A proline on the target sits at the heart of this site, ringed by phenylalanines from the binder. The target is small ribosomal subunit protein bS18 from Actinomycetes, and the binder is a 126-residue nanobody, numbered sequentially rather than by an antibody scheme. All structures and binding effects here are computed, not measured.

Target sequence: MSPRRADRKPLKPRPNPLDQAGITYIDYKDVGLLRTFLSDRGKIRSRRVTRVTVRQQRQLARAVKNAREMALLPYAPR

Starting design: EVQLVESGGGLVQPGGSLRLSCAASGRSASALDLAWYRQAPGKGRELVAGISFGGSINYADSVKGRFTISRDNAKNTLYLQMNSLRPEDTAVYYCAAKWFSFDDEPISDESEVDYWGQGTLVTVSS

The predicted pose of the binder on its target:
Amino acid sequence: MSPRRADRKPLKPRPNPLDQAGITYIDYKDVGLLRTFLSDRGKIRSRRVTRVTVRQQRQLARAVKNAREMALLPYAPR
Amino acid sequence: EVQLVESGGGLVQPGGSLRLSCAASGRSASALDLAWYRQAPGKGRELVAGISFGGSINYADSVKGRFTISRDNAKNTLYLQMNSLRPEDTAVYYCAAKWFSFDDEPISDESEVDYWGQGTLVTVSS
């Protein structure tokens, strides 16, 4: 069964990317990593998309809040 | 900060083989989409091959069947096995990285790249 070519961006089942990458601590200074978990409007993507645990989602939220308070990420969407 | 260090370049005869390596280091550097770019003298930098964090791969048409991209996630190392080398493969080869995306697409546009290595020279000449 070949993959569907007409579905140019199929969503594959994927493991939790934080676990796959071996990331156990989410540092607010890791702005590039944090941006991957943010939507274009600056909201943290849902766990249905990211596959992270509830605990990891809370770590992300805390890291994003800290990054914004330290002026590493903007508050307002762009 | 992510750092990328290439190695494995050198002089090789046409038809020969080389294997390039790129060690990625830095906080959370395991969560990267990776690619090889190359720049021949007097030309623009072009994509050679990309491999996403999830393992999806693309190749430039000019290298398909001859080059193989791979990664070792435990070592955060990107590889390029180059076989059947031709003089037109002569270039400085650059390791490129961006933070992964959830659509699992490899790097395809140079403007997406977050980090560059310093490059390693490959010369294919008799």

At the outset, binder F53 (CDR2), F100 and F102 (both CDR3) surround that proline, target P17, while CDR1 lies against target A21, I23, D27 and D30. Each mutant is made from the incumbent, the best design so far, and compared with it.

For F102D/E105Q, the prediction is much looser binding than for the starting design. In CDR3, F102 rests against target P17, F37, R45 and T50, and E105 against target K9. The mutant cannot be placed reliably. A carboxylate probably suits the ring's largely nonpolar surroundings poorly, though the two mutations are not separated.

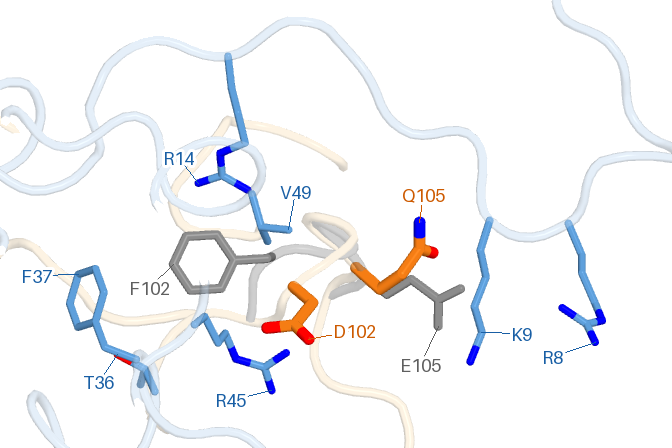
F102D/E105Q laid onto the earlier design's pose, with old side chains gray, new ones orange and target residues, including K9, F37 and R45, blue. Each close-up shows one of several predicted models, with close polar atoms joined by dashes; only those that persist from model to model count as bonds in the text.

With F100M, predicted binding comes out weaker than for the incumbent. This CDR3 phenylalanine covers target P17, T36 and F37, and the methionine version has no dependable bound structure. Methionine is also hydrophobic, so the flat, rigid shape of the ring seems to matter.

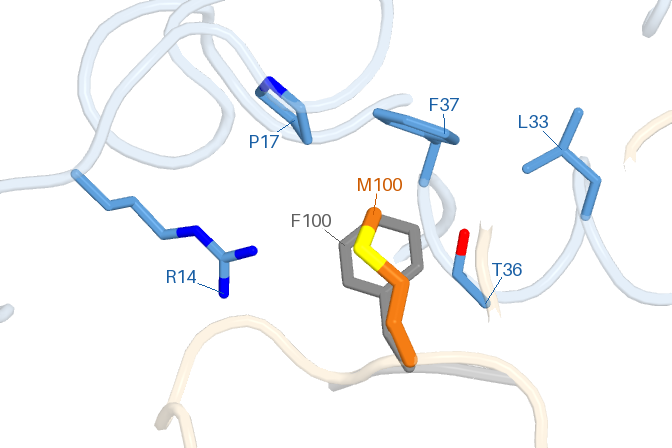
F100M beside target P17, T36 and F37.

F53Y, applied to the incumbent, yields a looser binder in the prediction. F53 lies on target P17, Q20 and A21; where the tyrosine would lie is uncertain. The only addition is a hydroxyl, which may have to shed water without finding a hydrogen-bond partner.

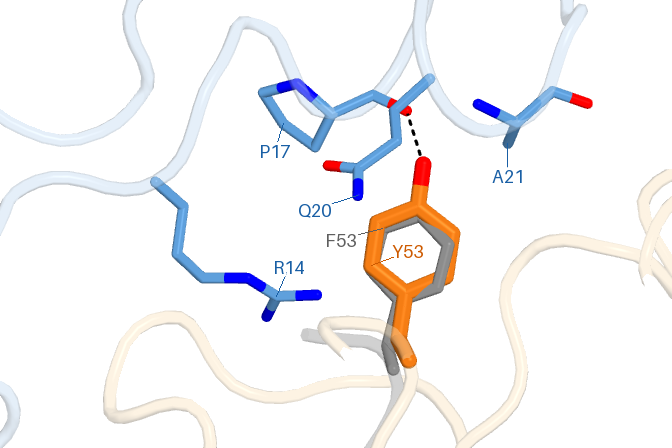
F53Y with target R14, P17, Q20 and A21.

When you put A31I/W99N into the binder, predicted affinity falls. A31 in CDR1 only grazes target A21, I23 and L33, while W99 in CDR3 lies over target G32 and L33. No trustworthy complex emerges. Isoleucine could crowd the interface, asparagine could cover too little of the target helix, or both.

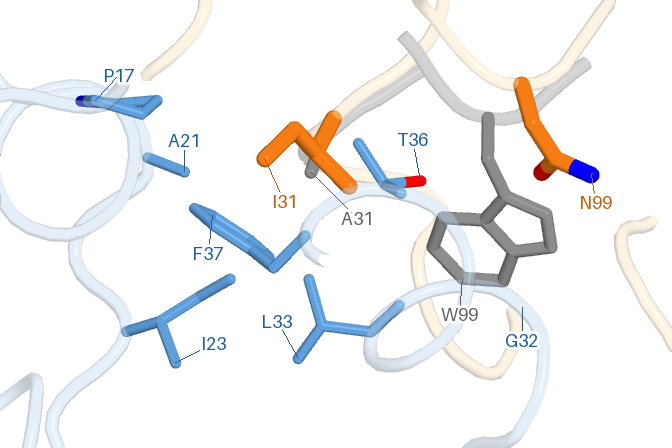
A31I/W99N near target A21, I23, G32 and L33.

As for F100P, the mutant is expected to bind far more loosely. It gives up the ring that meets target P17, T36 and F37, and its position on the target is unresolved. Proline offers much less surface and restricts the backbone, so it may also distort CDR3.

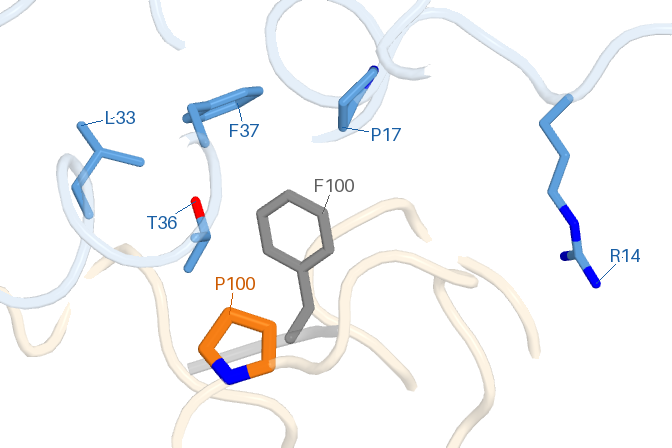
F100P with target P17, L33, T36 and F37.

With A31Y/S56D, computed binding comes out much weaker. Both original residues are marginal contacts, A31 near target A21, I23 and L33, and S56 of CDR2 near target K12. With no credible model of the new complex, one guess is that tyrosine overfills the space at position 31, but the aspartate could share the blame.

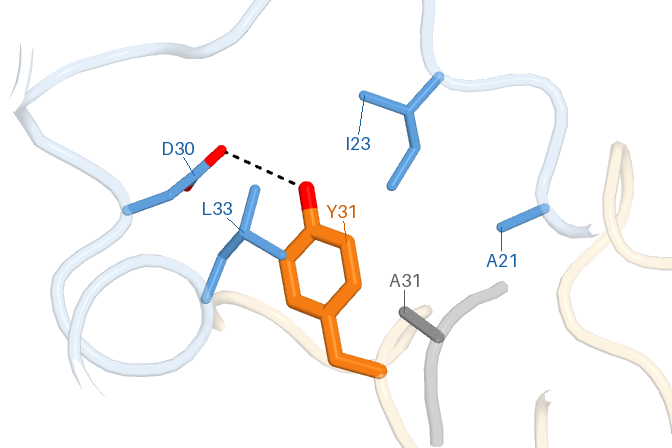
A31Y among target A21, I23, D30 and L33.

F53W/F102W yields a binder predicted to be looser than the incumbent. Both phenylalanines touch target P17, with F53 also on target Q20 and A21 and F102 on target F37, R45 and T50. The mutant settles into no clear arrangement. At least one of these spots may be too snug for the larger indole ring.

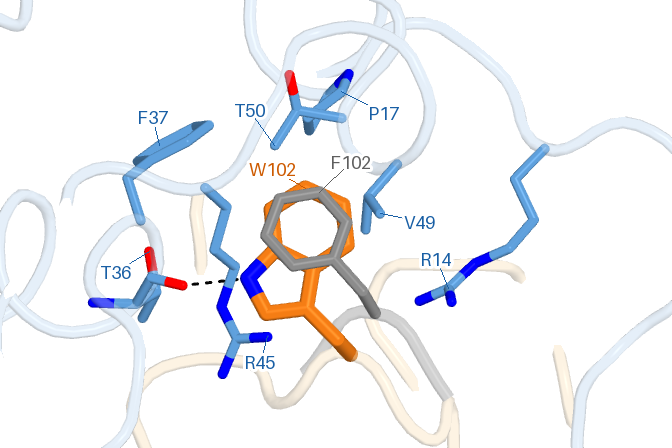
F102W with target P17, F37, R45 and T50.

When you put S56T into the binder, modelled affinity holds about level. Serine brushes target K12, whereas threonine makes no lasting contact, which suggests that this edge of CDR2 contributes little. A backbone hydrogen bond from binder S101 to target R14 disappears at no evident cost. The starting design remains the incumbent.

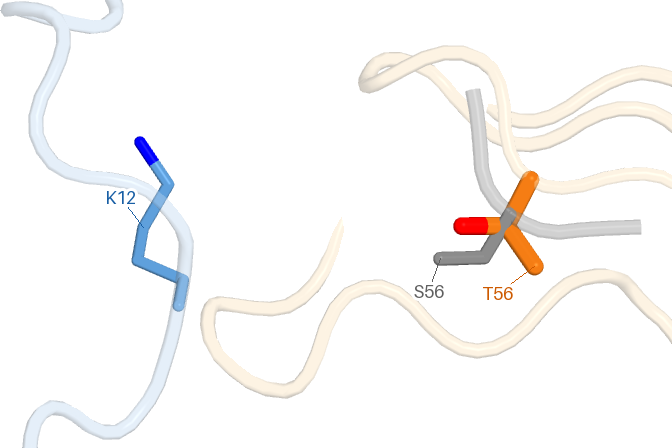
S56T and target K12.

For W99H/E112S, the prediction is tighter binding, and both mutations are carried forward. Histidine stays on target G32 but lacks tryptophan's contact with target L33. Position 112 in CDR3 has no stable contact before or after. Elsewhere, the backbone of binder F102 gains a hydrogen bond to target R14, while binder R27 loses its salt bridge to target D30 and binder S28 leaves target I23. A smaller ring may let CDR3 settle differently, though this pair alone cannot assign the credit.

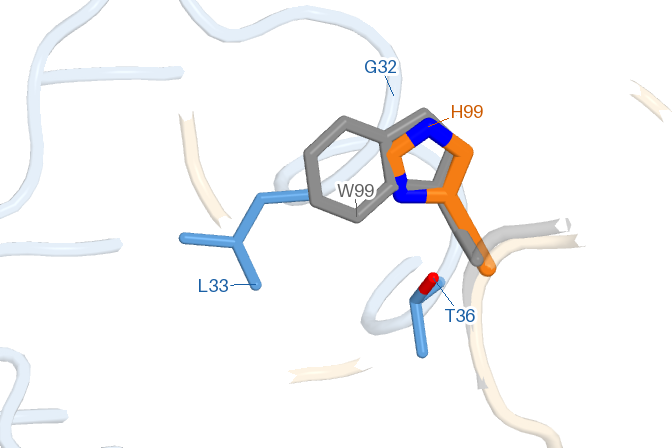
W99H beside target G32, L33 and T36.

With S28Y, predicted binding comes out weaker than for the new incumbent. S28 in CDR1 hydrogen-bonds to target D30 and touches target L33. Tyrosine keeps both interactions, adds packing against target I23 and D30, and hydrogen-bonds to the backbone of target Y25. Meanwhile, binder R27 switches its salt bridge from target D27 to D30 and escapes the like charge of target K29. These contacts look favorable and do not explain the result.

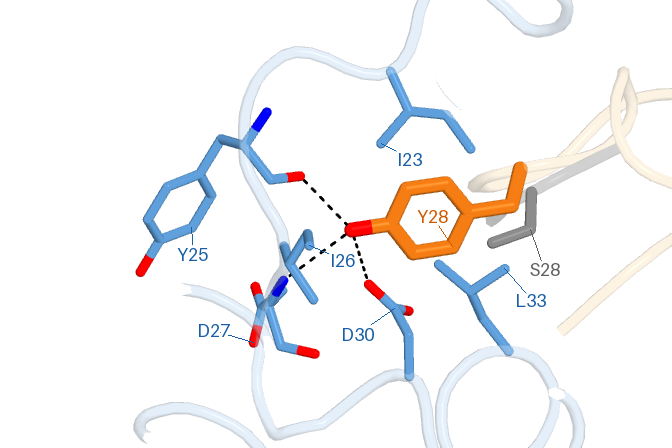
S28Y with target I23, Y25, D27, D30 and L33.

S30M, applied to the incumbent, yields a far looser binder by computation. This CDR1 serine touches target A21 and hydrogen-bonds to its backbone. Methionine still touches A21 but loses the bond, suggesting that a short polar anchor is worth more here than extra hydrophobic surface.

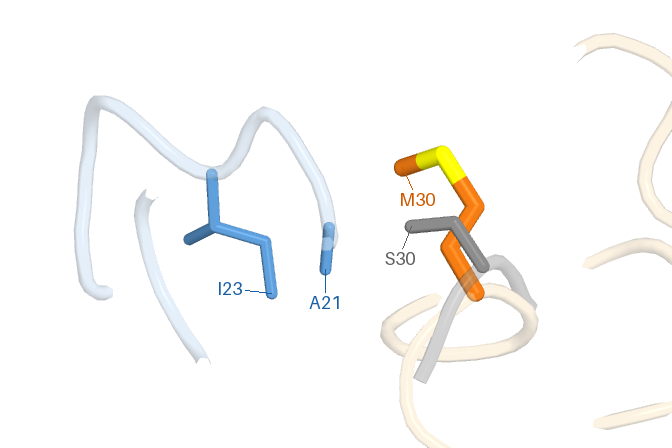
S30M next to target A21 and I23.

When you put F100I into the binder, predicted affinity falls sharply. The aromatic contact with target P17, T36 and F37 is removed, and no convincing bound arrangement remains. As with methionine and proline, a nonpolar side chain without the flat face appears insufficient.

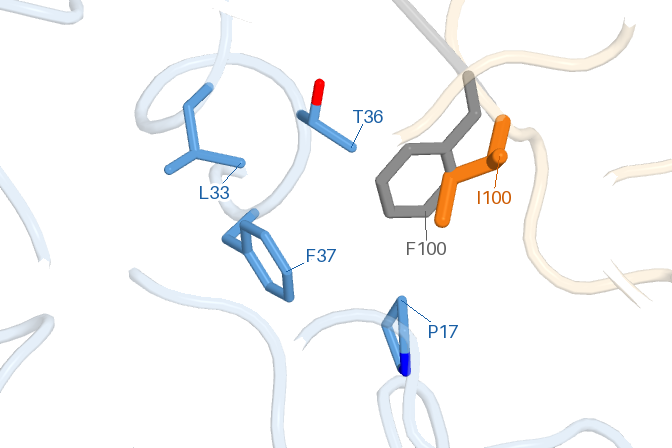
F100I near target P17, L33, T36 and F37.

In the case of S28F/F53L, binding is expected to be far looser. Position 28 loses the hydroxyl that bonds to target D30, and position 53 loses the ring lying on target P17, Q20 and A21. The new contacts cannot be established, including whether the backbone at 53 still bonds to target Q20. Either mutation could be responsible.

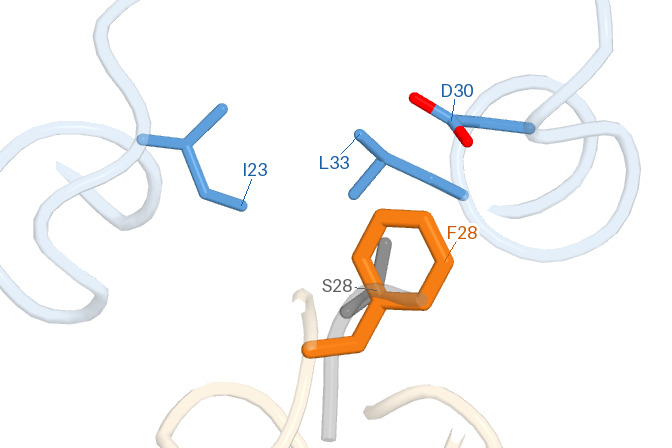
S28F with target I23, D30 and L33.

With S28A/S30R, modelled binding comes out much weaker. The pair removes the CDR1 hydroxyls that bond to target D30 and the backbone of target A21, leaving the binder's placement in doubt. Losing those anchors is a plausible cause, and arginine may also be too long, but the separate effects are unknown.

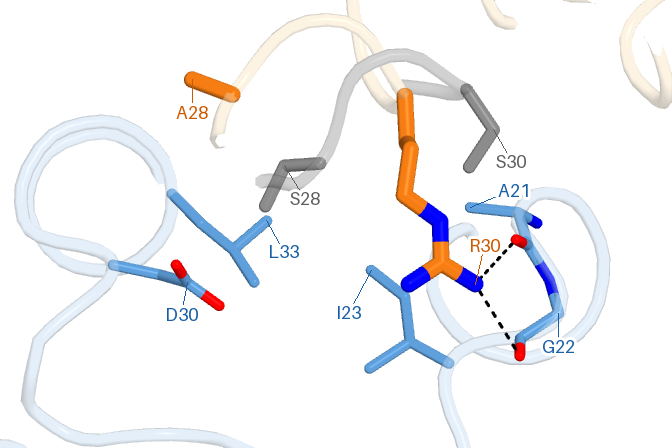
S28A/S30R beside target A21, I23, D30 and L33.

H99W, applied to the incumbent, yields a binder predicted to be looser. Tryptophan again covers target L33 as well as G32, but the backbone bond from binder F102 to target R14 goes. Because binder S112 stays in place, this reversal isolates position 99 and favors histidine, perhaps because the smaller ring lets the rest of the loop fit better.

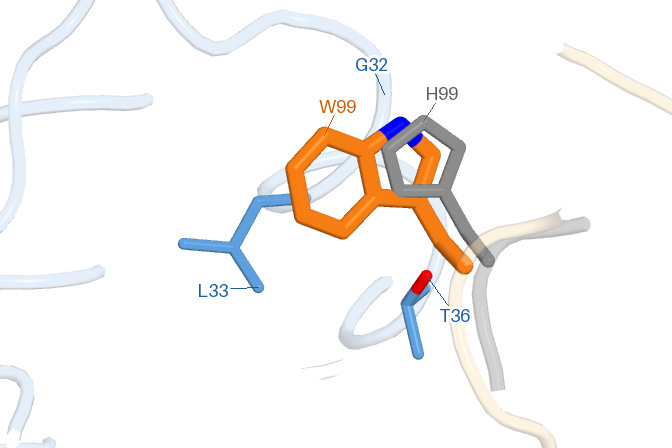
H99W with target G32, L33 and T36.

When you put D114G into the binder, predicted affinity rises, and this mutant becomes the incumbent. Neither aspartate nor glycine at this CDR3 position keeps contact with the target, yet binder H99 now reaches target L33. The effect is presumably indirect: glycine removes a charge and allows more backbone conformations, which could help the loop seat itself.

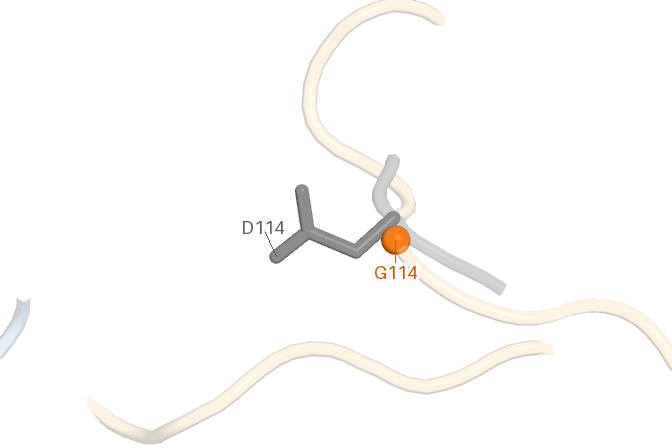
D114G, with no target residue close enough to be drawn.

For D104V, the prediction is looser binding, and the incumbent stays. D104 in CDR3 forms salt bridges with target K12 and R14 in the starting design but only skims R14 in the incumbent. Valine packs against that arginine, yet the added contact may not repay the loss of a negative charge near a basic loop.

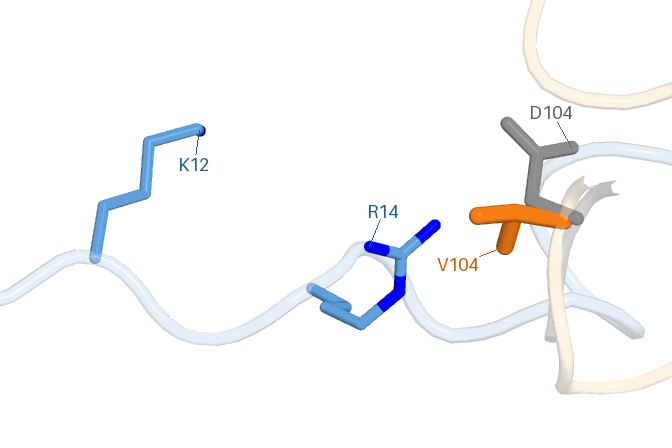
D104V with target K12 and R14.

The best design overall is W99H/E112S/D114G. It is predicted to bind far better than the starting design, with moderate confidence in the modelled interface.

Final design: EVQLVESGGGLVQPGGSLRLSCAASGRSASALDLAWYRQAPGKGRELVAGISFGGSINYADSVKGRFTISRDNAKNTLYLQMNSLRPEDTAVYYCAAKHFSFDDEPISDESSVGYWGQGTLVTVSS

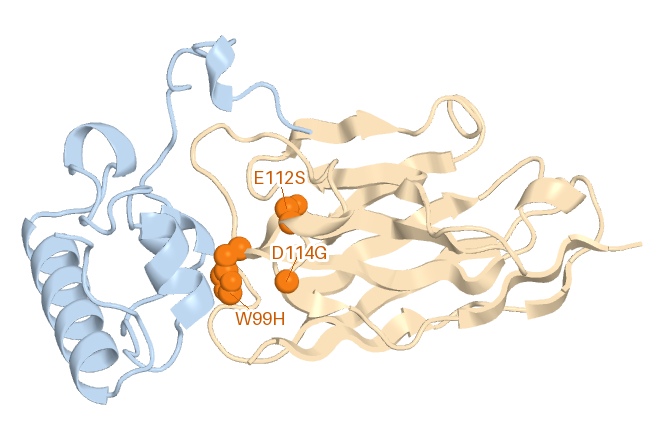
The whole final complex, with the target pale blue, the binder pale orange and the side chains that differ from the start as orange spheres.

Against this target, the predictions favor phenylalanine at binder positions 53, 100 and 102, enclosing target P17 and extending over the neighboring helical surfaces. The case is clearest at 100, where methionine, isoleucine and proline all fall short. At 53 even an added hydroxyl is unwelcome, while the evidence for 102 comes only from double mutants. Over target G32 and L33, histidine is preferred to tryptophan at binder position 99.

In CDR1, the predictions favor serines at 28 and 30, hydrogen-bonded to target D30 and the backbone of target A21, with binder R27 paired to target D27. In CDR3 they prefer aspartate to valine at 104 and glycine to aspartate at 114; serine at 112 is retained without separate evidence of benefit. They argue against replacing the central phenylalanines and against bulky side chains at binder 28, 30 and possibly 31, even where the larger residue makes more contacts.